The target is an HK97 gp10 family phage protein.

Target sequence: MKEPTGKNEFQAVAKAGFGNFVKAVVDIKQGIMAVGGELHADEEALLVEREGSSRENTWGVNLYTEKSGDEFIEFDSMVNIKPAFGNRSRGIESPAIREQIKAIVRRLVKP

Starting nanobody, numbered sequentially along the chain: QVQLQESGGGLVQPGGSLRLSCAASGTSPSLYTMGWYRQAPGKERELVASIIGRSKTIYAESVEGRFTISRDNVKNTLYLQMNSLKPEDTAMYYCRDIILGSWGQGTQVTVSS

A model of the two together, with the target as the first chain:
Amino acid sequence: MKEPTGKNEFQAVAKAGFGNFVKAVVDIKQGIMAVGGELHADEEALLVEREGSSRENTWGVNLYTEKSGDEFIEFDSMVNIKPAFGNRSRGIESPAIREQIKAIVRRLVKP
Amino acid sequence: QVQLQESGGGLVQPGGSLRLSCAASGTSPSLYTMGWYRQAPGKERELVASIIGRSKTIYAESVEGRFTISRDNVKNTLYLQMNSLKPEDTAMYYCRDIILGSWGQGTQVTVSS
């Protein structure tokens, strides 16, 4: 997704899938994300293959569509484990990257 | 870049049937999580049906039992079979790649006697 999208649409996708959240992969360089896939890995692959993303810039998150503030984004995905790029856990260890992701998500998800 | 092209719309009488198609083209198209949306005059665009991942489907309450979403991954084509059409189904119908947020151009469905 490259353009702001209403929160209601994310809630509909969550209901169709996991119930209360959607998986997303954010490209922090392009300021875009892929949302609503079954796996973060599939979303990342689509960004790489179809949007030209590089894996150093792609980060997996969970968006809890019924929550707000700091509870809206959970920084948790197997795709985040990439030691060659300085991240060794499922979380996102860099505060700077977490803030970039928050800014992109805030822009792309309209209340 | 993936491009989506809808077809199969038209004018039909109440109780009739139509089958909409959405052909995906461009670089490496993959129809993983897809949906059909519609927008009637003066209304918001709404989700009609979606396929989530490999086989999970969801339908709007207003179309459940009458519409069937399906996918042919060999042809990279998404379908919407619409049966028992009603005047309230009149709308522009859009195909969407839900993961990337890409839209087709739409195809008009008009149900009137």

All structures and binding outcomes here come from computation, and none has been measured.

How does Thr33Ile/Lys56Leu, in the nanobody's CDR1 and CDR2, compare with the starting design?

Prediction: The mutant ranks worse, so the start remains the working design, the best so far and the base for further substitutions. Thr33 only grazes the target's Gly36 and Gly37, while Lys56 rests on target Ala16 and hydrogen-bonds to the Gly17 backbone. Leucine's side chain cannot make that bond, a possible cause, but the mutant has no reliable pose to inspect.

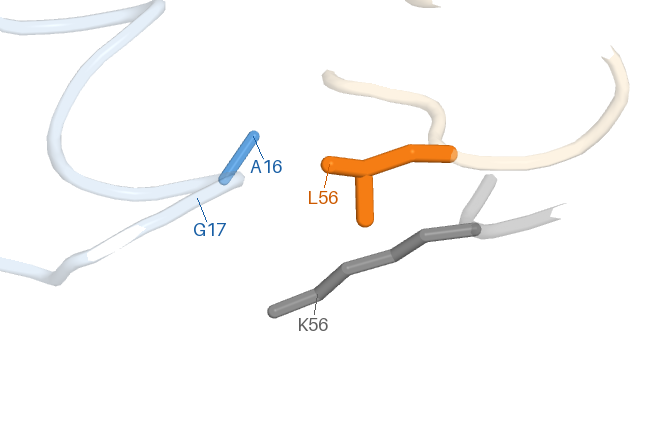
Lys56Leu near target Ala16 and Gly17, with the old side chain in gray, the new one in orange and target residues in blue. Dashes in these pictures mark polar contacts in a single prediction; the text counts only contacts that most of the models share.

What happens with Ile58Asn/Leu100Asn, in CDR2 and CDR3?

Prediction: The pair is damaging by the score and is dropped. Ile58 lies against the target's Ala16, and Leu100 packs against target Arg50 while bonding to Met1, backbone to backbone. The mutant cannot be placed with confidence. Polar amides are probably poor replacements for hydrocarbon packing, though either substitution could be responsible.

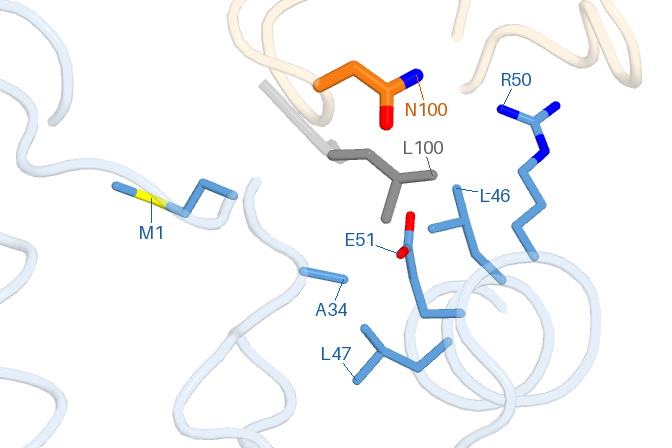
Leu100Asn with target Met1, Ala34, Leu46 and Arg50.

How does Tyr32His/Asp97Arg/Leu100Ile fare, with one substitution in CDR1 and two in CDR3?

Prediction: It is inferior by the score and is not kept. In the working design, Tyr32 hydrogen-bonds to the target's Glu38 and Asp42, and Asp97 forms a salt bridge with target Arg50. The mutant, whose pose is uncertain, shortens the first residue, reverses the charge of the second and reshapes Leu100. Repulsion between arginines is plausible, but is not tested alone.

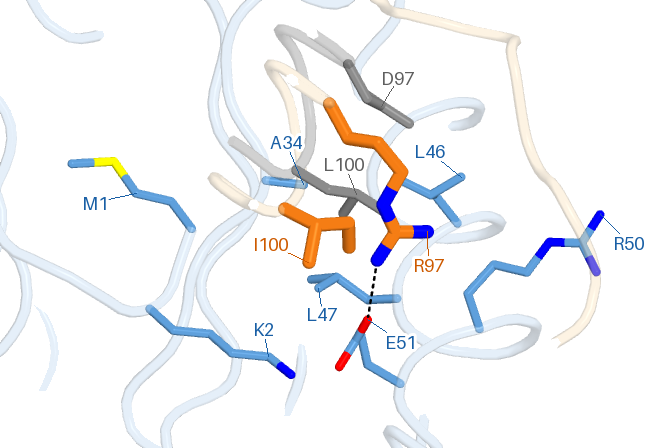
Leu100Ile and Asp97Arg with target Met1, Leu46 and Arg50.

What is the effect of Thr33Leu/Ile99Leu, in CDR1 and CDR3?

Prediction: This mutant ranks worse and is set aside. Ile99 packs against the target's Ala34, Val35, Gly37 and Leu46, and its backbone bonds to the strand at Val35. Leucine is similarly hydrophobic but branches differently, which may spoil the fit. Alternatively, Leu33 may crowd target Gly36 and Gly37. No dependable complex emerges to settle the matter.

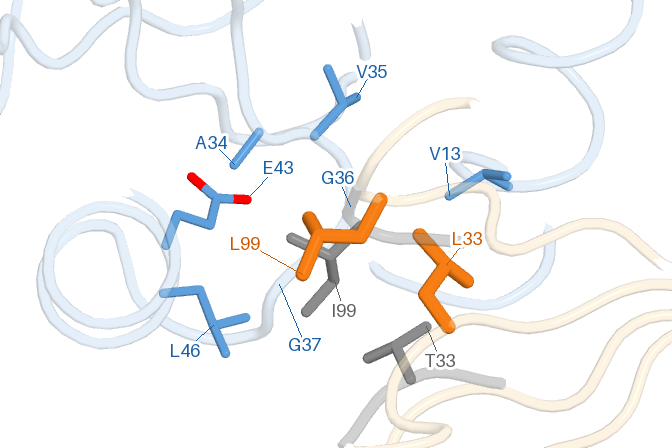
Ile99Leu and Thr33Leu around target Val35, Gly36, Gly37 and Leu46.

What does Lys56Arg do on its own in CDR2?

Prediction: The substitution is damaging by the score, and lysine stays. Arginine keeps the positive charge, yet the mutant has no trustworthy pose. Lysine's slender chain and compact amino group may suit the target's Ala16 and Gly17 backbone better than a broad guanidinium group does. Charge alone appears insufficient here.

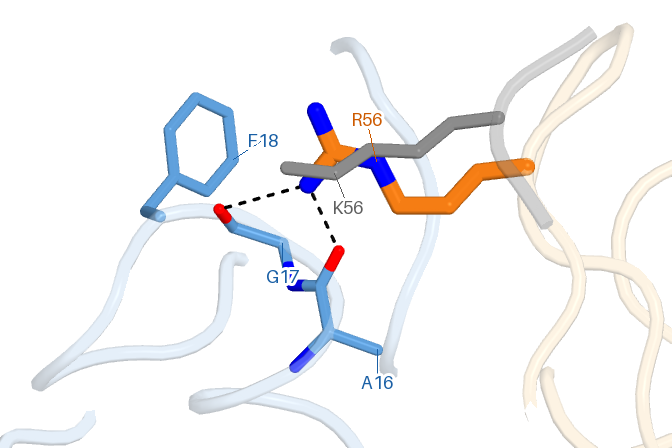
Lys56Arg beside target Ala16, Gly17 and Phe18.

Where does Thr33Asn/Arg54Tyr, in CDR1 and CDR2, rank?

Prediction: It ranks worse than the working design, which stands. Arg54 pairs with the target's acidic Glu38, and neutral tyrosine cannot form that salt bridge. Asn33 also brings an amide close to target Gly36 and Gly37. With the binding mode unresolved, the cost cannot be divided between them.

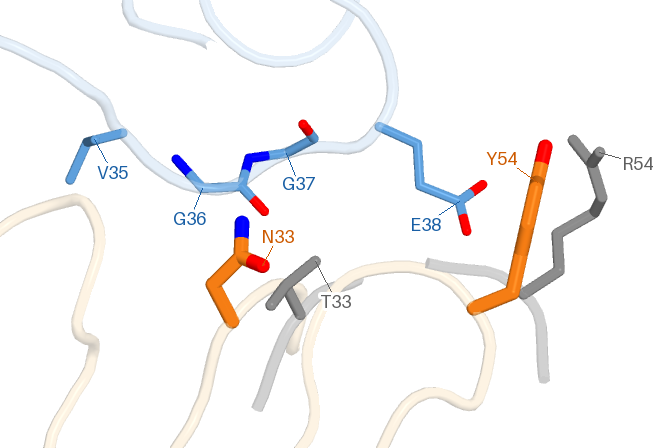
Thr33Asn and Arg54Tyr along the target stretch from Val35 to Glu38.

How does the nanobody respond to Ser30Thr/Tyr32Gln, both in CDR1?

Prediction: The pair is tolerated, ranking about the same, and is not adopted. Ser30 brushes the target's Arg50, whereas Thr30 has no lasting contact. Gln32 gives up tyrosine's packing on target Gly37, Glu38 and Asp42 and its hydrogen bonds to the two acids, and only skims Leu46 and Arg50. Those tyrosine contacts therefore seem to matter less than they appear to.

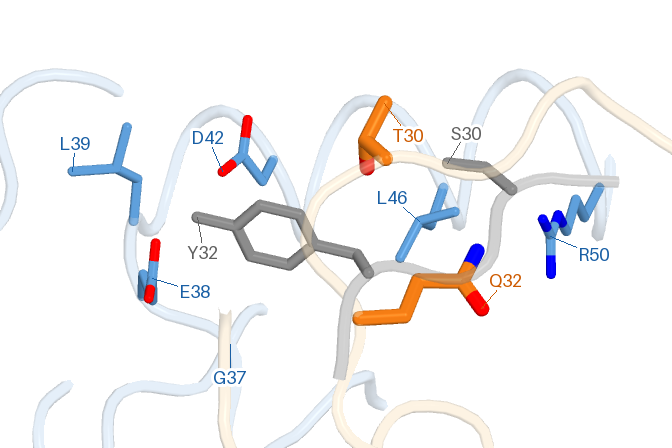
Tyr32Gln and Ser30Thr with target Glu38, Asp42, Leu46 and Arg50.

What follows from Arg96Ser in CDR3?

Prediction: The mutant is inferior by the score, so arginine is retained. Arg96 forms a salt bridge with Glu9 on a target helix. Serine has neither the charge nor the reach, and the modelled placement becomes unreliable. Because this is a single substitution, it suggests that the bridge helps anchor the nanobody.

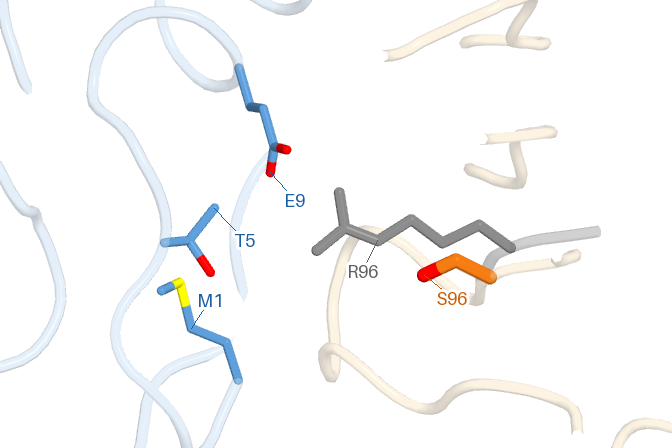
Arg96Ser near target Met1, Thr5 and Glu9.

How does Gly53His in CDR2 compare with the working design?

Prediction: It ranks far better and becomes the working design. Glycine, lacking a side chain, scarcely meets the target's Glu38. Histidine packs against target loop residues Gly17, Phe18, Gly37 and Glu38 and hydrogen-bonds to the Gly37 backbone. Its flat, polar ring probably fills vacant space where glycines leave the target backbone accessible. Elsewhere, the binder's Arg54 gains a salt bridge to target Asp42, and its Gln1 and Ser28 gain hydrogen bonds to target Arg50, while its Tyr32 loses the bonds to Glu38 and Asp42.

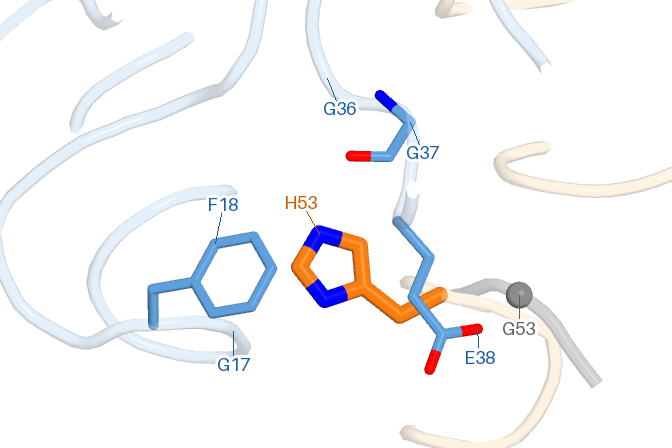
Gly53His among target Gly17, Phe18, Gly37 and Glu38.

With His53 in place, what does Lys56Asp do in CDR2?

Prediction: The mutant ranks worse and is discarded. Lysine's hydrogen bond to the target's Gly17 backbone disappears, and the short aspartate only grazes target Ala16. A carboxylate cannot donate a hydrogen bond as lysine does. Together with the arginine result, this suggests that both the shape and the bonding of lysine count.

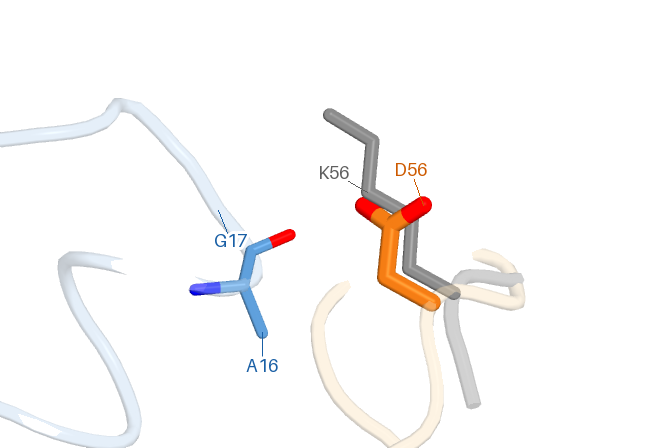
Lys56Asp beside target Ala16 and Gly17.

What comes of Ser28Leu/Ile98Thr/Leu100Trp, spanning CDR1 and CDR3?

Prediction: The combination is far inferior by the score and goes no further. Ser28 hydrogen-bonds to the target's Glu49, Ile98 lightly touches target Val13 and Val35, and Leu100 packs against target Leu46 and Arg50. The mutant removes a hydroxyl, makes position 98 more polar and adds a bulky indole. Crowding by tryptophan is one possibility, but there is no credible pose in which to check it.

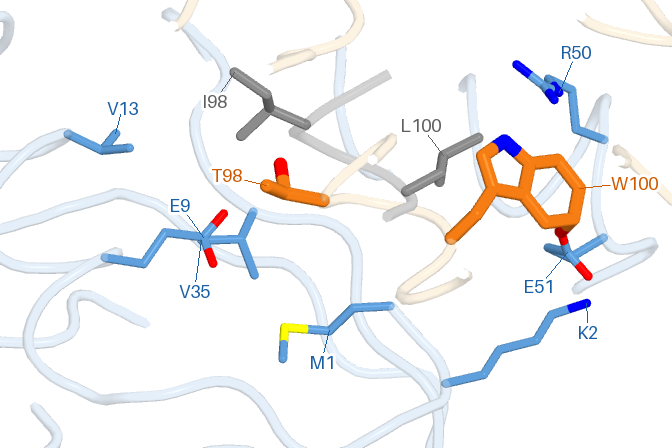
Leu100Trp and Ile98Thr with target Met1, Val13, Val35 and Arg50.

How does Gly26Tyr/Ile52Leu, in CDR1 and CDR2, perform?

Prediction: It ranks worse, leaving the working design unchanged. Tyr26 packs against the target's Arg50, which glycine hardly reaches, and Leu52 covers target Val13 and Ala16 as isoleucine does. However, the binder's Ser28 loses its hydrogen bonds to target Glu49 and Arg50, and His53 loses its packing on target Gly17. These losses may outweigh the gains, which include a bond from the binder's Arg96 to target Thr5.

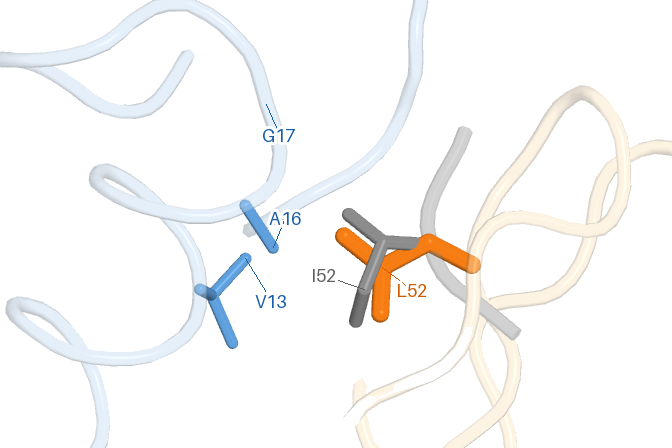
Ile52Leu with target Val13, Ala16 and Gly17.

What is the result of Thr33Ser/Ile58Val, in CDR1 and CDR2?

Prediction: The mutant is superior by the score, and both substitutions enter the working design. Each removes one carbon. Ser33 preserves the hydrogen bond that threonine now makes to the target's Gly36 backbone, while Val58 eases away from target Ala16. The binder's Leu100 gains packing on target Ala34, and Ser30 gains a bond to target Arg50, though Gln1 and His53 lose their bonds to target Arg50 and Gly37, respectively. Less bulk may let the nanobody settle more comfortably, but the contacts give no clear explanation.

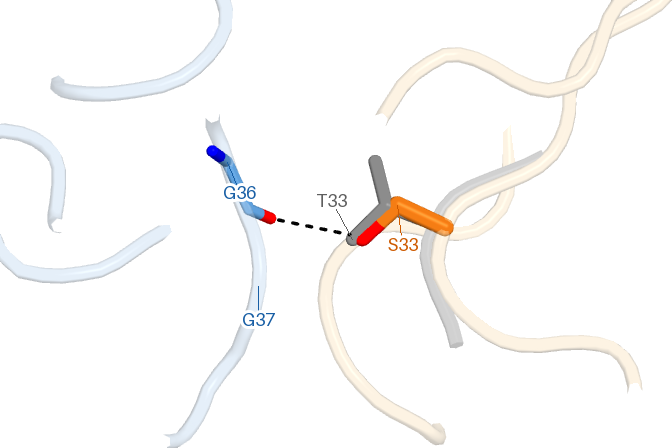
Thr33Ser next to target Gly36 and Gly37.

How does Ser28Gly/Leu31Ile/Tyr32Pro, all within CDR1, rank?

Prediction: It ranks better, and all three substitutions are carried forward. Ile31 packs against the target's Arg50, whereas leucine has no stable contact. Gly28 gives up serine's bonds to target Glu49 and Arg50, and Pro32 has only a faint hold on target Asp42 and Leu46, where tyrosine packs. The binder's Pro29 now lies against target Ala45 and Leu46, and Gln1 regains its bond to target Arg50. Glycine's flexibility and proline's constraint may jointly reshape the loop to fit this helix. The gain comes despite the loss of salt bridges from the binder's Arg54 to target Glu38 and from its Asp97 to target Arg50.

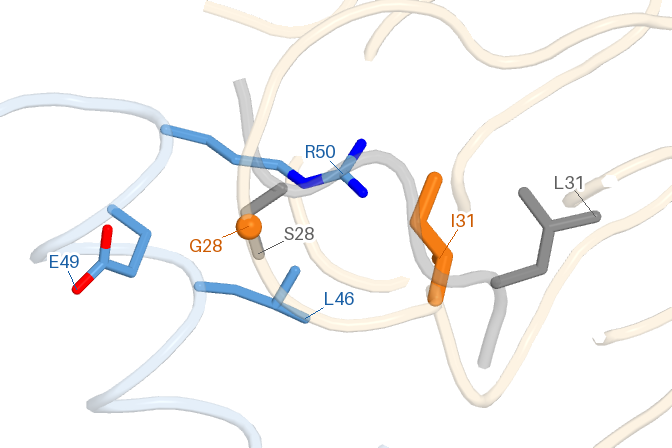
Ser28Gly and Leu31Ile beside target Leu46, Glu49 and Arg50.

What does Thr27Gly/Ile98Leu/Leu100Asn do across CDR1 and CDR3?

Prediction: The mutant ranks far worse and is rejected, its placement on the target uncertain. Thr27 and Ile98 make only glancing contacts, whereas Leu100 now nestles among the target's Ala34, Leu46, Leu47, Arg50 and Glu51. A polar amide on that largely hydrocarbon surface is the likeliest cause, although the other substitutions could disturb the loops.

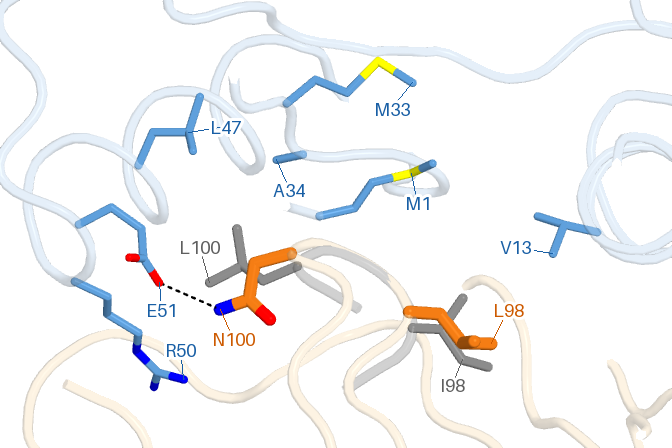
Leu100Asn and Ile98Leu with target Val13, Ala34, Leu47 and Arg50.

How does Arg96Thr/Ile99Phe, both in CDR3, turn out?

Prediction: The pair is severely damaging by the score and is not retained. Threonine, like serine earlier, cannot reproduce Arg96's salt bridge to the target's Glu9. Phenylalanine may also be too large for Ile99's seat against target Ala34, Gly36 and Leu46. The model finds no convincing arrangement, and either substitution might account for that.

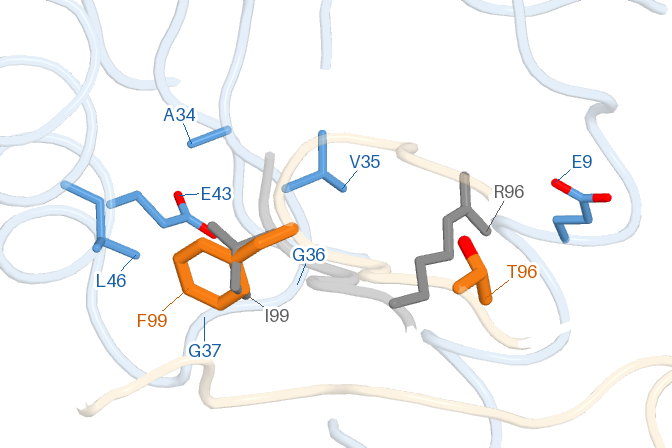
Ile99Phe and Arg96Thr with target Glu9, Ala34, Val35 and Leu46.

What is the effect of Ile98Gly/Leu100Asn in CDR3?

Prediction: This mutant is far inferior by the score, and the working design stays. Gly98 removes a side chain that skirts the target's Val13 and Val35 and may loosen the loop, while Asn100 replaces the leucine packed against target Leu46 and Leu47. The pose is again undetermined. Every mutant containing Asn100 ranks worse, which casts suspicion on it, though it never appears alone.

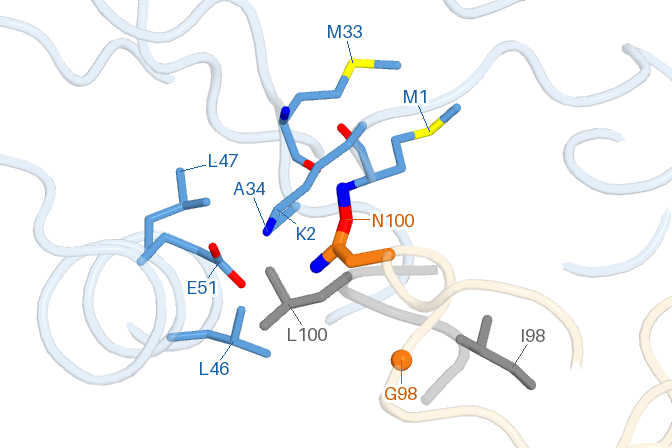
Leu100Asn and Ile98Gly with target Ala34, Leu46, Leu47 and Glu51.

The best design overall carries Ser28Gly/Leu31Ile/Tyr32Pro/Thr33Ser/Gly53His/Ile58Val. It ranks far better than the start and has a confidently predicted interface.

Final sequence: QVQLQESGGGLVQPGGSLRLSCAASGTGPSIPSMGWYRQAPGKERELVASIIHRSKTVYAESVEGRFTISRDNVKNTLYLQMNSLKPEDTAMYYCRDIILGSWGQGTQVTVSS

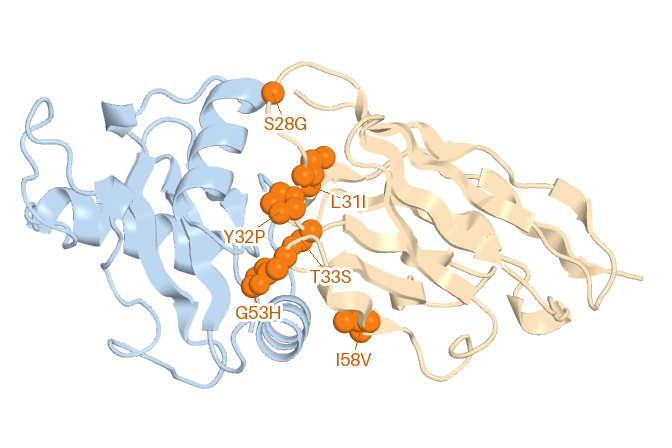
The final complex, with the target in pale blue, the binder in pale orange and side chains that differ from the start as orange spheres.

Against this target, the predictions favor a CDR3 with a long positive side chain, Arg96, facing target Glu9, and medium-sized aliphatic residues at 99 and 100. Ile99 and Leu100 pack around target Ala34 and Leu46 and make backbone bonds to target Val35 and Met1. In CDR2, the clearest gain comes from histidine at 53, lying against target Gly17, Phe18, Gly37 and Glu38 and, in the final model, again bonding to the Gly37 backbone. Around it, the favored design keeps Ile52 on target Val13 and Ala16, Arg54 paired with target Asp42, and lysine at 56. In CDR1, it has a small hydroxyl residue at 33 for the target's Gly36 backbone, with Pro29 and Ile31 against the helix from Ala45 to Arg50. Tyrosine at 32 appears dispensable.

The predictions argue against serine at 96 and arginine or aspartate at 56, each tested alone. With less certainty, because the evidence comes from combined substitutions, they also discourage larger residues at 33, removing the charge at 54, and replacing Ile98, Ile99 or Leu100, whether with polar residues, aromatic rings or close isomers.